Client: The target is bacterial tRNA(Phe) 7-((3-amino-3-carboxypropyl)-4-demethylwyosine(37)-N(4))-methyltransferase.

Target sequence: METFTKIKEFAENPDYYEGRQKSISNLKIGSIDKPIIDLIKRFLKLPYCFTIQSCYGHFVYKGQKNPNNTEPLPISKNIKTVEYRIAYLALCLQNSKSGKILFKRLSMLPQIDCKYIQFGCADWFWERQINSYTLQVEPERYSTKDRVFIDYKEALYIENIRNKFFKKMEDIIHNFSDHL

Starting minibinder: RTIDEILAELEKLVDNYESLNEAAKEELKKELAEIKGTAAEAKELAKKKGEKAANDLLDNFMMSSEKLRRQVR

Modelled complex:
């Protein structure tokens, strides 16, 4: 089962609102990485999408006290290799005019850096929810992996790209919220 | 795939997990324990009130299981 695949075309999803209601009612705020809680809540306010799963991206290194923390990578001469658990957002988009407009706006995120941001699908998200799409921050050379080992310099770069990625998502959602 | 088959897969993946940070494996073991707790709660609720009553817990189990799998892959 592929964790990342090419974009699939929108399919008919007569159960969209049932899926949305279920996702919202089952949402565990405590399971969402703190820096993206507000972003996820904003996505869920839009009636033509809902989030499925997310990760802020976690940079794990030797000697780290809390490997699940979301703090910035420290400035350090002693960190050589970083175990990066990718940042991503999986969301269902409604097969509708508004859902397709949001799809198009989100599809521009790879323009930040196409070597590090991918927009696609994942079979196991699609099996749970038709019309699920995935945005991820990961070196293109590893695009089908969810955890990679990279040098410290590349990890700092990815952290910067991840910040731009989520900031651009906030801007996209803010513009949609203003037009509702 | 059954709940028990998923849990057996996750237990094997966590046992084989290698990380730059030793605390990362212990955190994954804690996450797995929480997933096992959700599975047990879902099984008990399904027994008392039927499978539809446990749907929310089962969805939570499935999502948490896949998120853990992504962390160890």
């Amino acid at each position: 089962m592929e964790t990342f695949t090419k974009i699939k075309e929108f399919a008919e999803n007569p159960d969209y609102y049932e899926g949305r209601q279920k996702s919202i009612s089952n949402l565990k705020i405590g399971s969402i990485d703190k820096p993206i809680i507000d972003l996820i809540k904003r996505f869920l306010k839009l009636p033509y999408c809902f989030t499925i799963q997310s990760c802020y991206g976690h940079f794990v290194y030797k000697g780290q006290k809390n490997p699940n923390n979301t703090e910035p990578l420290p400035i350090s001469k002693n960190i050589k290799t970083v175990e990066y658990r990718i940042a991503y957002l999986a969301l269902c988009l409604q097969n509708s005019k508004s859902g397709k407009i949001l799809f198009k706006r989100l599809s521009m995120l790879p323009q930040i850096d196409c070597k590090y941001i991918q927009f696609g699908c994942a079979d196991w998200f699609w099996e749970r929810q038709i019309n699920s799409y995935t945005l991820q921050v990961e070196p293109e050379r590893y695009s089908t992996k969810d955890r990679v080992f990279i040098d410290y310099k590349e990890a700092l770069y990815i952290e910067n790209i991840r910040n731009k990625f989520f900031k651009k998502m906030e801007d996209i959602i803010h513009n949609f919220s203003d037009h509702l | 795939r059954t709940i028990d088959e998923i849990l057996a897969e996750l237990e094997k993946l966590v046992d084989n997990y290698e990380s730059l940070n030793e605390a990362a494996k212990e955190e994954l073991k804690k996450e797995l324990a929480e997933i096992k707790g959700t599975a047990a709660e879902a099984k008990e609720l399904a027994k008392k009130k039927g499978e539809k009553a446990a749907n929310d817990l089962l969805d939570n189990f499935m999502m948490s299981s896949e998120k853990l799998r992504r962390q160890v892959r």

Consultant: Every structure and binding effect here is computed rather than measured.

Client: What does Met63→Glu + Lys67→Thr do in the binder's third helix?

Consultant: It scores far below the starting design. Met63 lies against the target's Ile52 and Arg128, while Lys67 hydrogen-bonds to the backbone of target Ser54. The mutant cannot be placed reliably, but putting a charge beside a hydrophobic residue and shortening the lysine could both hurt.

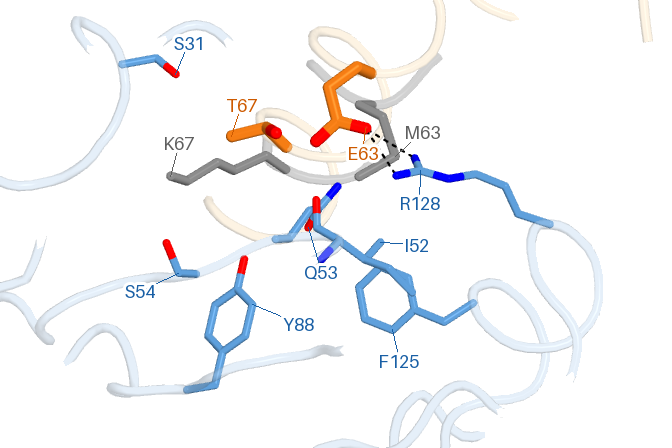
Met63→Glu + Lys67→Thr near target Ile52, Ser54 and Arg128, with old side chains gray, new ones orange and target residues blue. Throughout, dashed lines are the polar contacts of just the one model drawn; the text goes by what most predictions agree on, which may be fewer bonds.

Client: And Ser19→Leu + Arg70→Asn, in the loop before helix 2 and in helix 3?

Consultant: Predicted affinity decreases sharply. Ser19 hydrogen-bonds to target Glu83, and Arg70 pairs with target Asp146 beside the aromatic Tyr88, Trp124 and Phe125. No dependable pose emerges, though leucine lacks the hydroxyl and asparagine the reach and charge for those interactions.

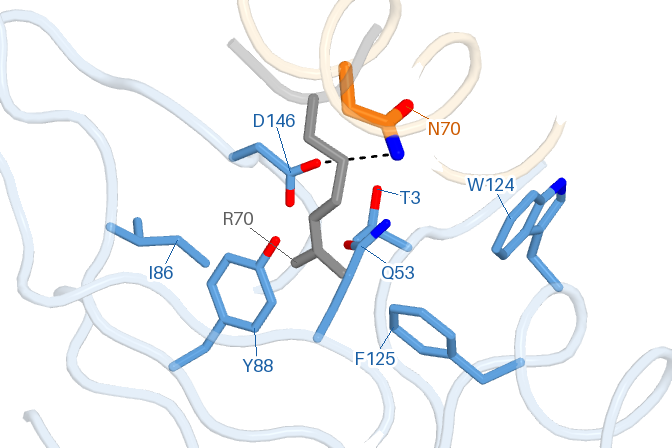
Arg70→Asn beside target Tyr88, Phe125 and Asp146.

Client: How about Glu66→Phe + Lys67→Glu in helix 3?

Consultant: It underperforms the starting design in silico. Phe66 keeps the contact with target Trp124 and adds Arg128, but Glu67 loses the bond to target Ser54 and only grazes Gln53. That loss may outweigh anything the ring adds.

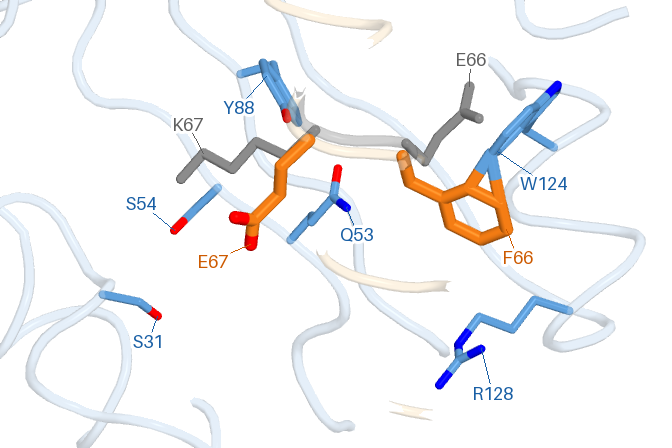
Glu66→Phe + Lys67→Glu with target Gln53, Ser54, Trp124 and Arg128.

Client: What about Glu27→Asp + Leu28→Gly in helix 2?

Consultant: It comes out far ahead in the prediction and becomes the incumbent, the base for further mutations. The shorter Asp27 turns a simple contact with target Asn68 into a hydrogen bond. Gly28 gives up a marginal contact with target Arg85, which binder Gln71 now meets. Trimming these side chains may improve the fit, though neither mutation can be credited alone.

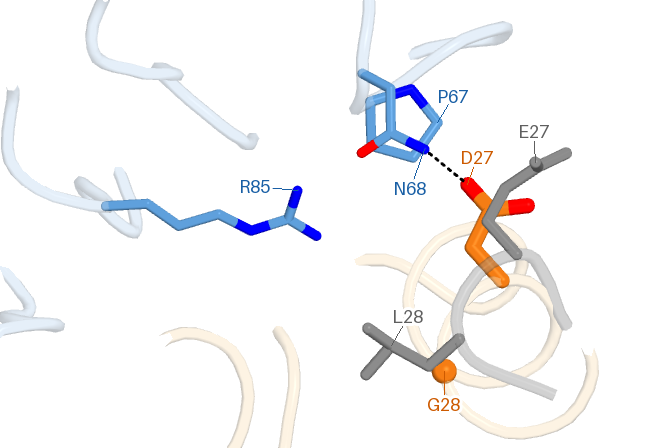
Glu27→Asp + Leu28→Gly near target Pro67, Asn68 and Arg85.

Client: How does Tyr17→Ile + Leu20→Tyr fare in the loop?

Consultant: It is predicted to bind much more weakly than the incumbent. Ile17 loses tyrosine's hydrogen bonds to target Glu83 and Arg85. Leu20 nestles among target Tyr61, Thr81, Val82, Glu83 and Phe149; Tyr20 keeps Tyr61 and Phe149 and reaches Lys62, but drops the backbone bond to Glu83. Neighboring loop bonds also vanish, suggesting the loop is unseated.

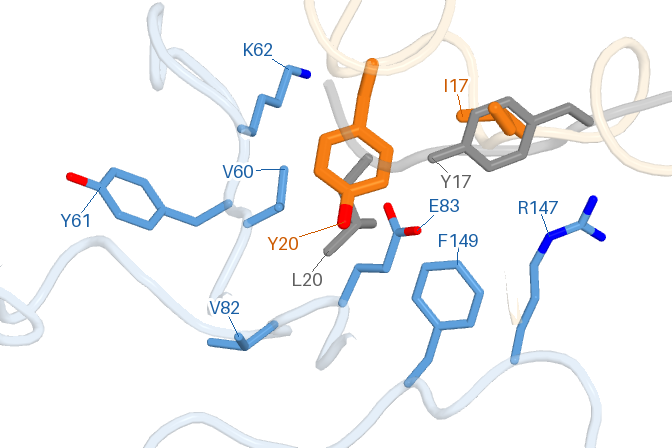
Tyr17→Ile + Leu20→Tyr among target Tyr61, Glu83, Arg147 and Phe149.

Client: And Asp59→Pro + Arg73→Glu, in helix 3 and at the tail?

Consultant: That scores below the incumbent. Pro59 forfeits a salt bridge to target Arg128 and may strain the helix. Glu73 loses arginine's bonds to target Thr3 and Thr144 and its salt bridge to Asp146, which probably repels the new acid.

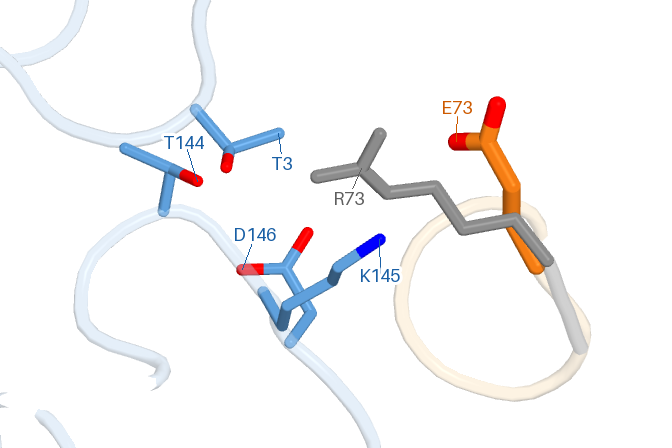
Arg73→Glu beside target Thr3, Thr144 and Asp146.

Client: What happens with Asn21→Gly + Met62→Tyr, in the loop and helix 3?

Consultant: Predicted affinity is essentially unchanged, so the incumbent stays. Gly21 loses hydrogen bonds to the backbone of target Tyr61 and Gln64, but binder Glu22 gains a backbone bond to Gln64, perhaps compensating. Tyr62 covers target Trp124 and Arg128, as methionine does.

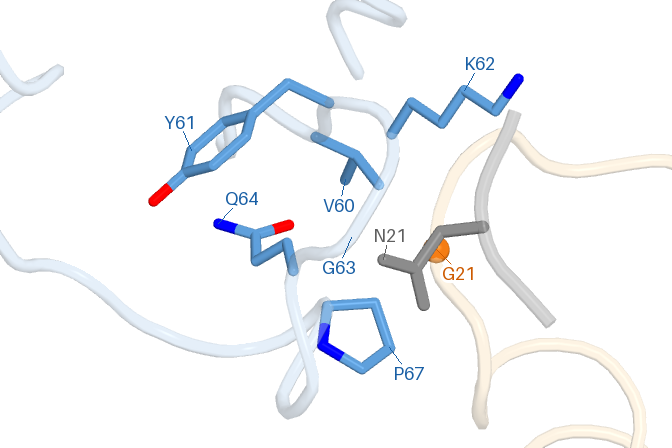
Asn21→Gly near target Val60, Tyr61 and Gln64.

Client: What about Ala23→Glu + Glu51→Pro, in helices 2 and 3?

Consultant: This mutant outperforms the incumbent in silico and replaces it. Glu23 keeps alanine's contact with target Pro67 and is long enough to hydrogen-bond to the backbone of Asn66. That plausibly helps. Binder position 51 has no lasting target contact either way, though an indirect contribution remains possible.

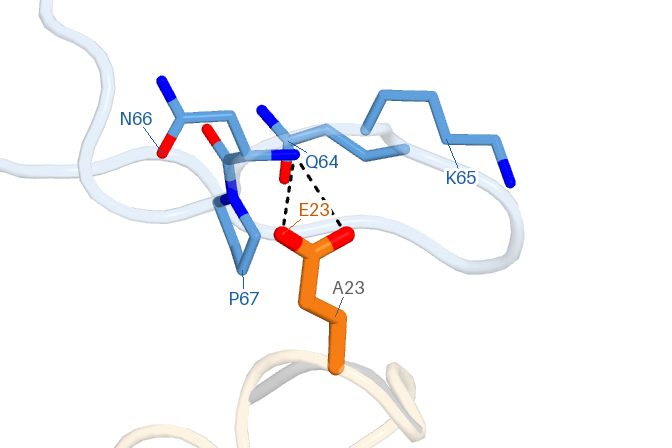
Ala23→Glu beside target Asn66 and Pro67.

Client: And Met63→Tyr + Arg73→Val?

Consultant: It falls far behind in the prediction. Tyr63 gains a hydrogen bond to target Ser31 but leaves methionine's site on Ile52, Trp124 and Arg128. Val73 loses the bond to target Thr3 and the salt bridge to Asp146. New polar contacts elsewhere apparently fail to compensate.

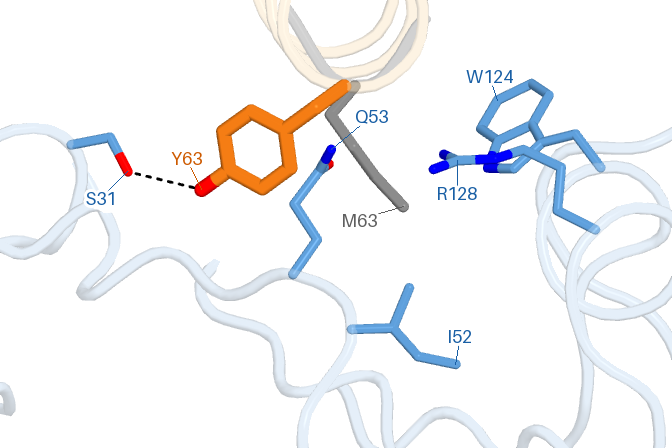
Met63→Tyr among target Ser31, Ile52, Trp124 and Arg128.

Client: How does Leu20→Asp + Asn21→Asp compare?

Consultant: It scores far below the incumbent, with no trustworthy pose. Aspartate probably suits Leu20's largely hydrophobic site poorly, especially beside target Glu83. Asp21 also lacks the amide hydrogens that asparagine can donate to the target's backbone.

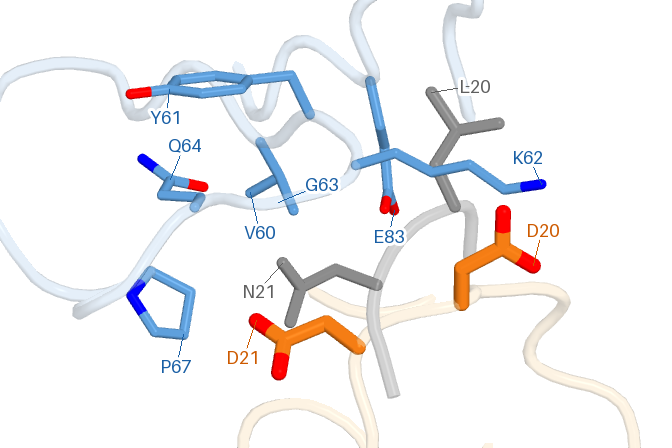
Leu20→Asp + Asn21→Asp near target Tyr61, Gln64 and Glu83.

Client: And Leu20→Arg + Arg70→Glu?

Consultant: Predicted affinity decreases steeply, and the binder's placement is uncertain. Presumably Arg20 brings unwelcome length and charge to leucine's site, while Glu70 turns attraction to target Asp146 into repulsion.

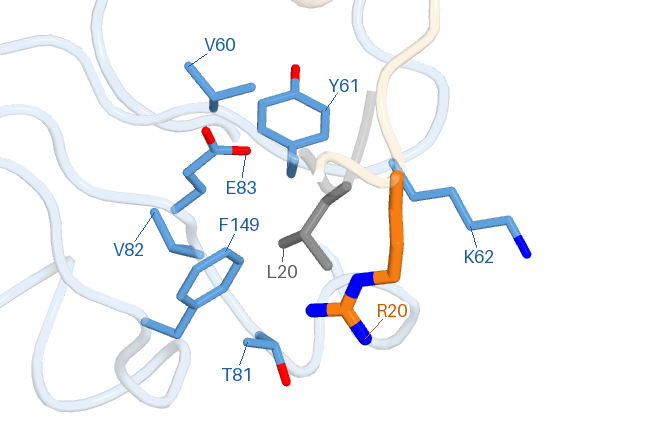
Leu20→Arg, overlaid on the earlier design's pose, with target Tyr61, Glu83 and Phe149.

Client: What does Asn60→Asp + Val72→Phe do in helix 3?

Consultant: It underperforms heavily in silico. Either residue at binder position 60 merely brushes target Lys28. Phe72 loses valine's backbone bond to target Arg147, and binder Gln71 leaves target Arg85. The ring may displace the helix end, but these modest changes do not fully explain the drop.

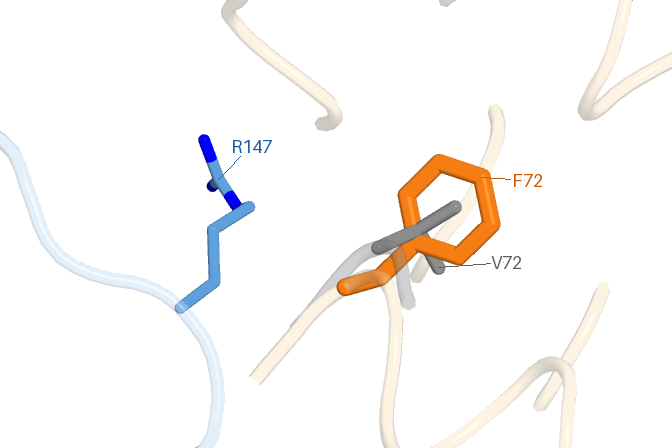
Val72→Phe beside target Arg147.

Client: And Asp56→Ile + Met63→Tyr in the same helix?

Consultant: It is predicted to bind more weakly. Ile56, like aspartate, only skims target Asn26. Tyr63 again trades target Ile52, Trp124 and Arg128 for a bond to Ser31 and contact with Gln53, suggesting that methionine's flexible, nonpolar fit is worth more.

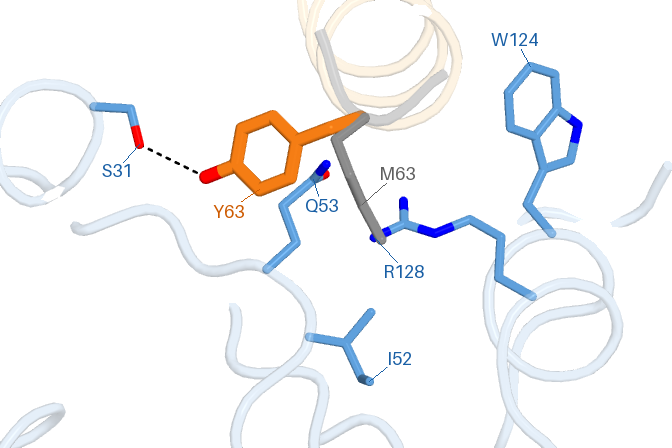
Met63→Tyr with target Ser31, Ile52 and Gln53.

Client: How about Glu23→His + Val72→Pro?

Consultant: It comes out far behind in the prediction. His23 lets go of target Asn66 and Pro67, and nearby binder Asn21 loses its bonds to the target's backbone. Pro72 loses the bond to target Arg147, perhaps by distorting the helix. Either region could be responsible.

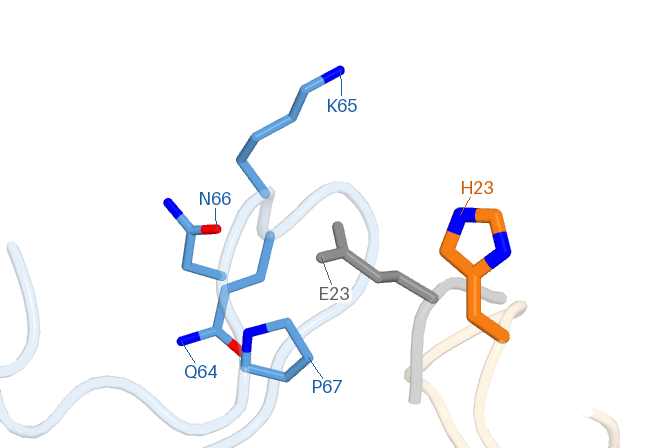
Glu23→His near target Gln64, Asn66 and Pro67.

Client: What of Leu20→Gln + Glu23→Leu?

Consultant: It scores far below the incumbent. Without a reliable pose, I can only infer that Gln20 is too polar for leucine's site, and that Leu23 cannot replace glutamate's hydrogen bond to target Asn66.

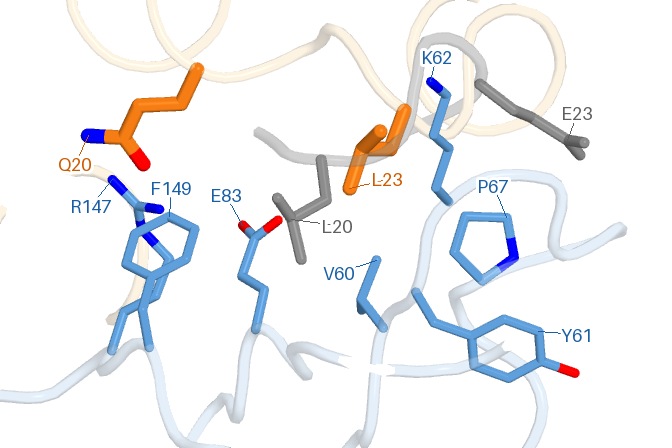
Leu20→Gln + Glu23→Leu, overlaid on the earlier design's pose, with target Tyr61, Pro67 and Phe149.

Client: And Ser19→Glu + Leu20→Asn?

Consultant: Predicted affinity decreases. Glu19 loses serine's bond to target Glu83, possibly through repulsion. Asn20 gives up target Thr81, Val82 and the backbone bond to Glu83, yet stays against Tyr61, Glu83 and Phe149 and bonds to Val60's backbone, which may limit the damage.

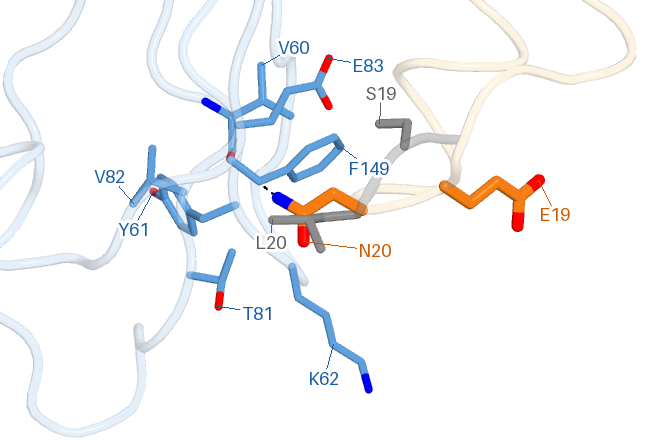
Ser19→Glu + Leu20→Asn among target Val60, Tyr61, Glu83 and Phe149.

Client: What happens with Leu20→Gln + Met63→Phe?

Consultant: It is predicted to bind far more weakly. Gln20 abandons leucine's site for target Lys62, and Phe63 retains only the backbone bond to target Gln53. Binder Arg70 also loses its salt bridge to target Asp146, so the disruption seems to spread.

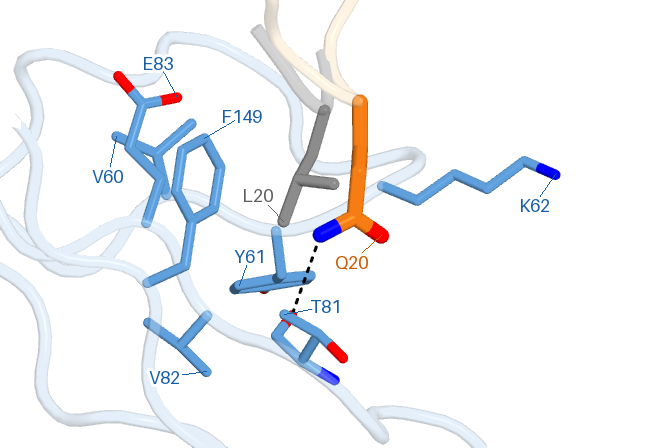
Leu20→Gln near target Tyr61, Lys62 and Phe149.

Client: Which design leads overall?

Consultant: The one carrying Ala23→Glu + Glu27→Asp + Leu28→Gly + Glu51→Pro. It is predicted to bind far more tightly than the start, with a confidently modelled interface.

Its sequence: RTIDEILAELEKLVDNYESLNEEAKEDGKKELAEIKGTAAEAKELAKKKGPKAANDLLDNFMMSSEKLRRQVR

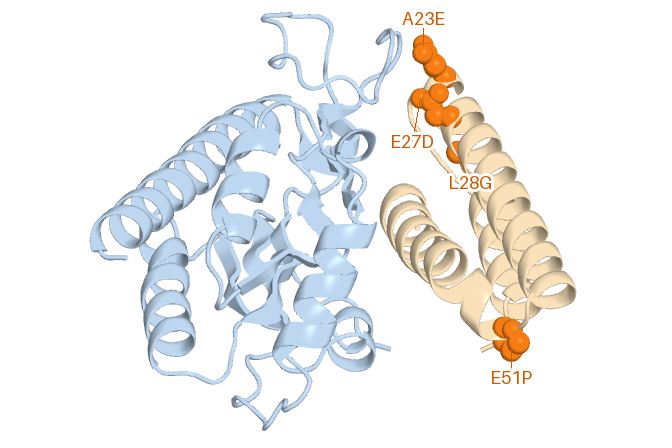
The final complex, with the target pale blue, the binder pale orange and side chains that differ from the start as orange spheres.

Client: So what does this target want from a binder?

Consultant: The mutations come in pairs, so individual roles are inferred. In the binder's loop, the predictions favor a hydrophobic leucine at 20 against target Tyr61, Val82 and Phe149, with hydroxyl-bearing Tyr17 and Ser19 bonding to target Glu83. In helix 2, they favor hydrogen-bonding Glu23 and Asp27 facing target Asn66 and Asn68, alongside a small Gly28.

Along helix 3 and the tail, they favor flexible, nonpolar Met63 on target Ile52 and Trp124, a long Lys67 reaching target Ser54, and positive Arg70 and Arg73 pairing with target Asp146. Binder positions 21 and 62 appear more forgiving, accepting glycine and tyrosine together.

They disfavor polar, charged or bulky aromatic replacements at binder position 20, rings or an acid at 63, phenylalanine or proline at 72, and loss of the positive side chains at 67, 70 and 73.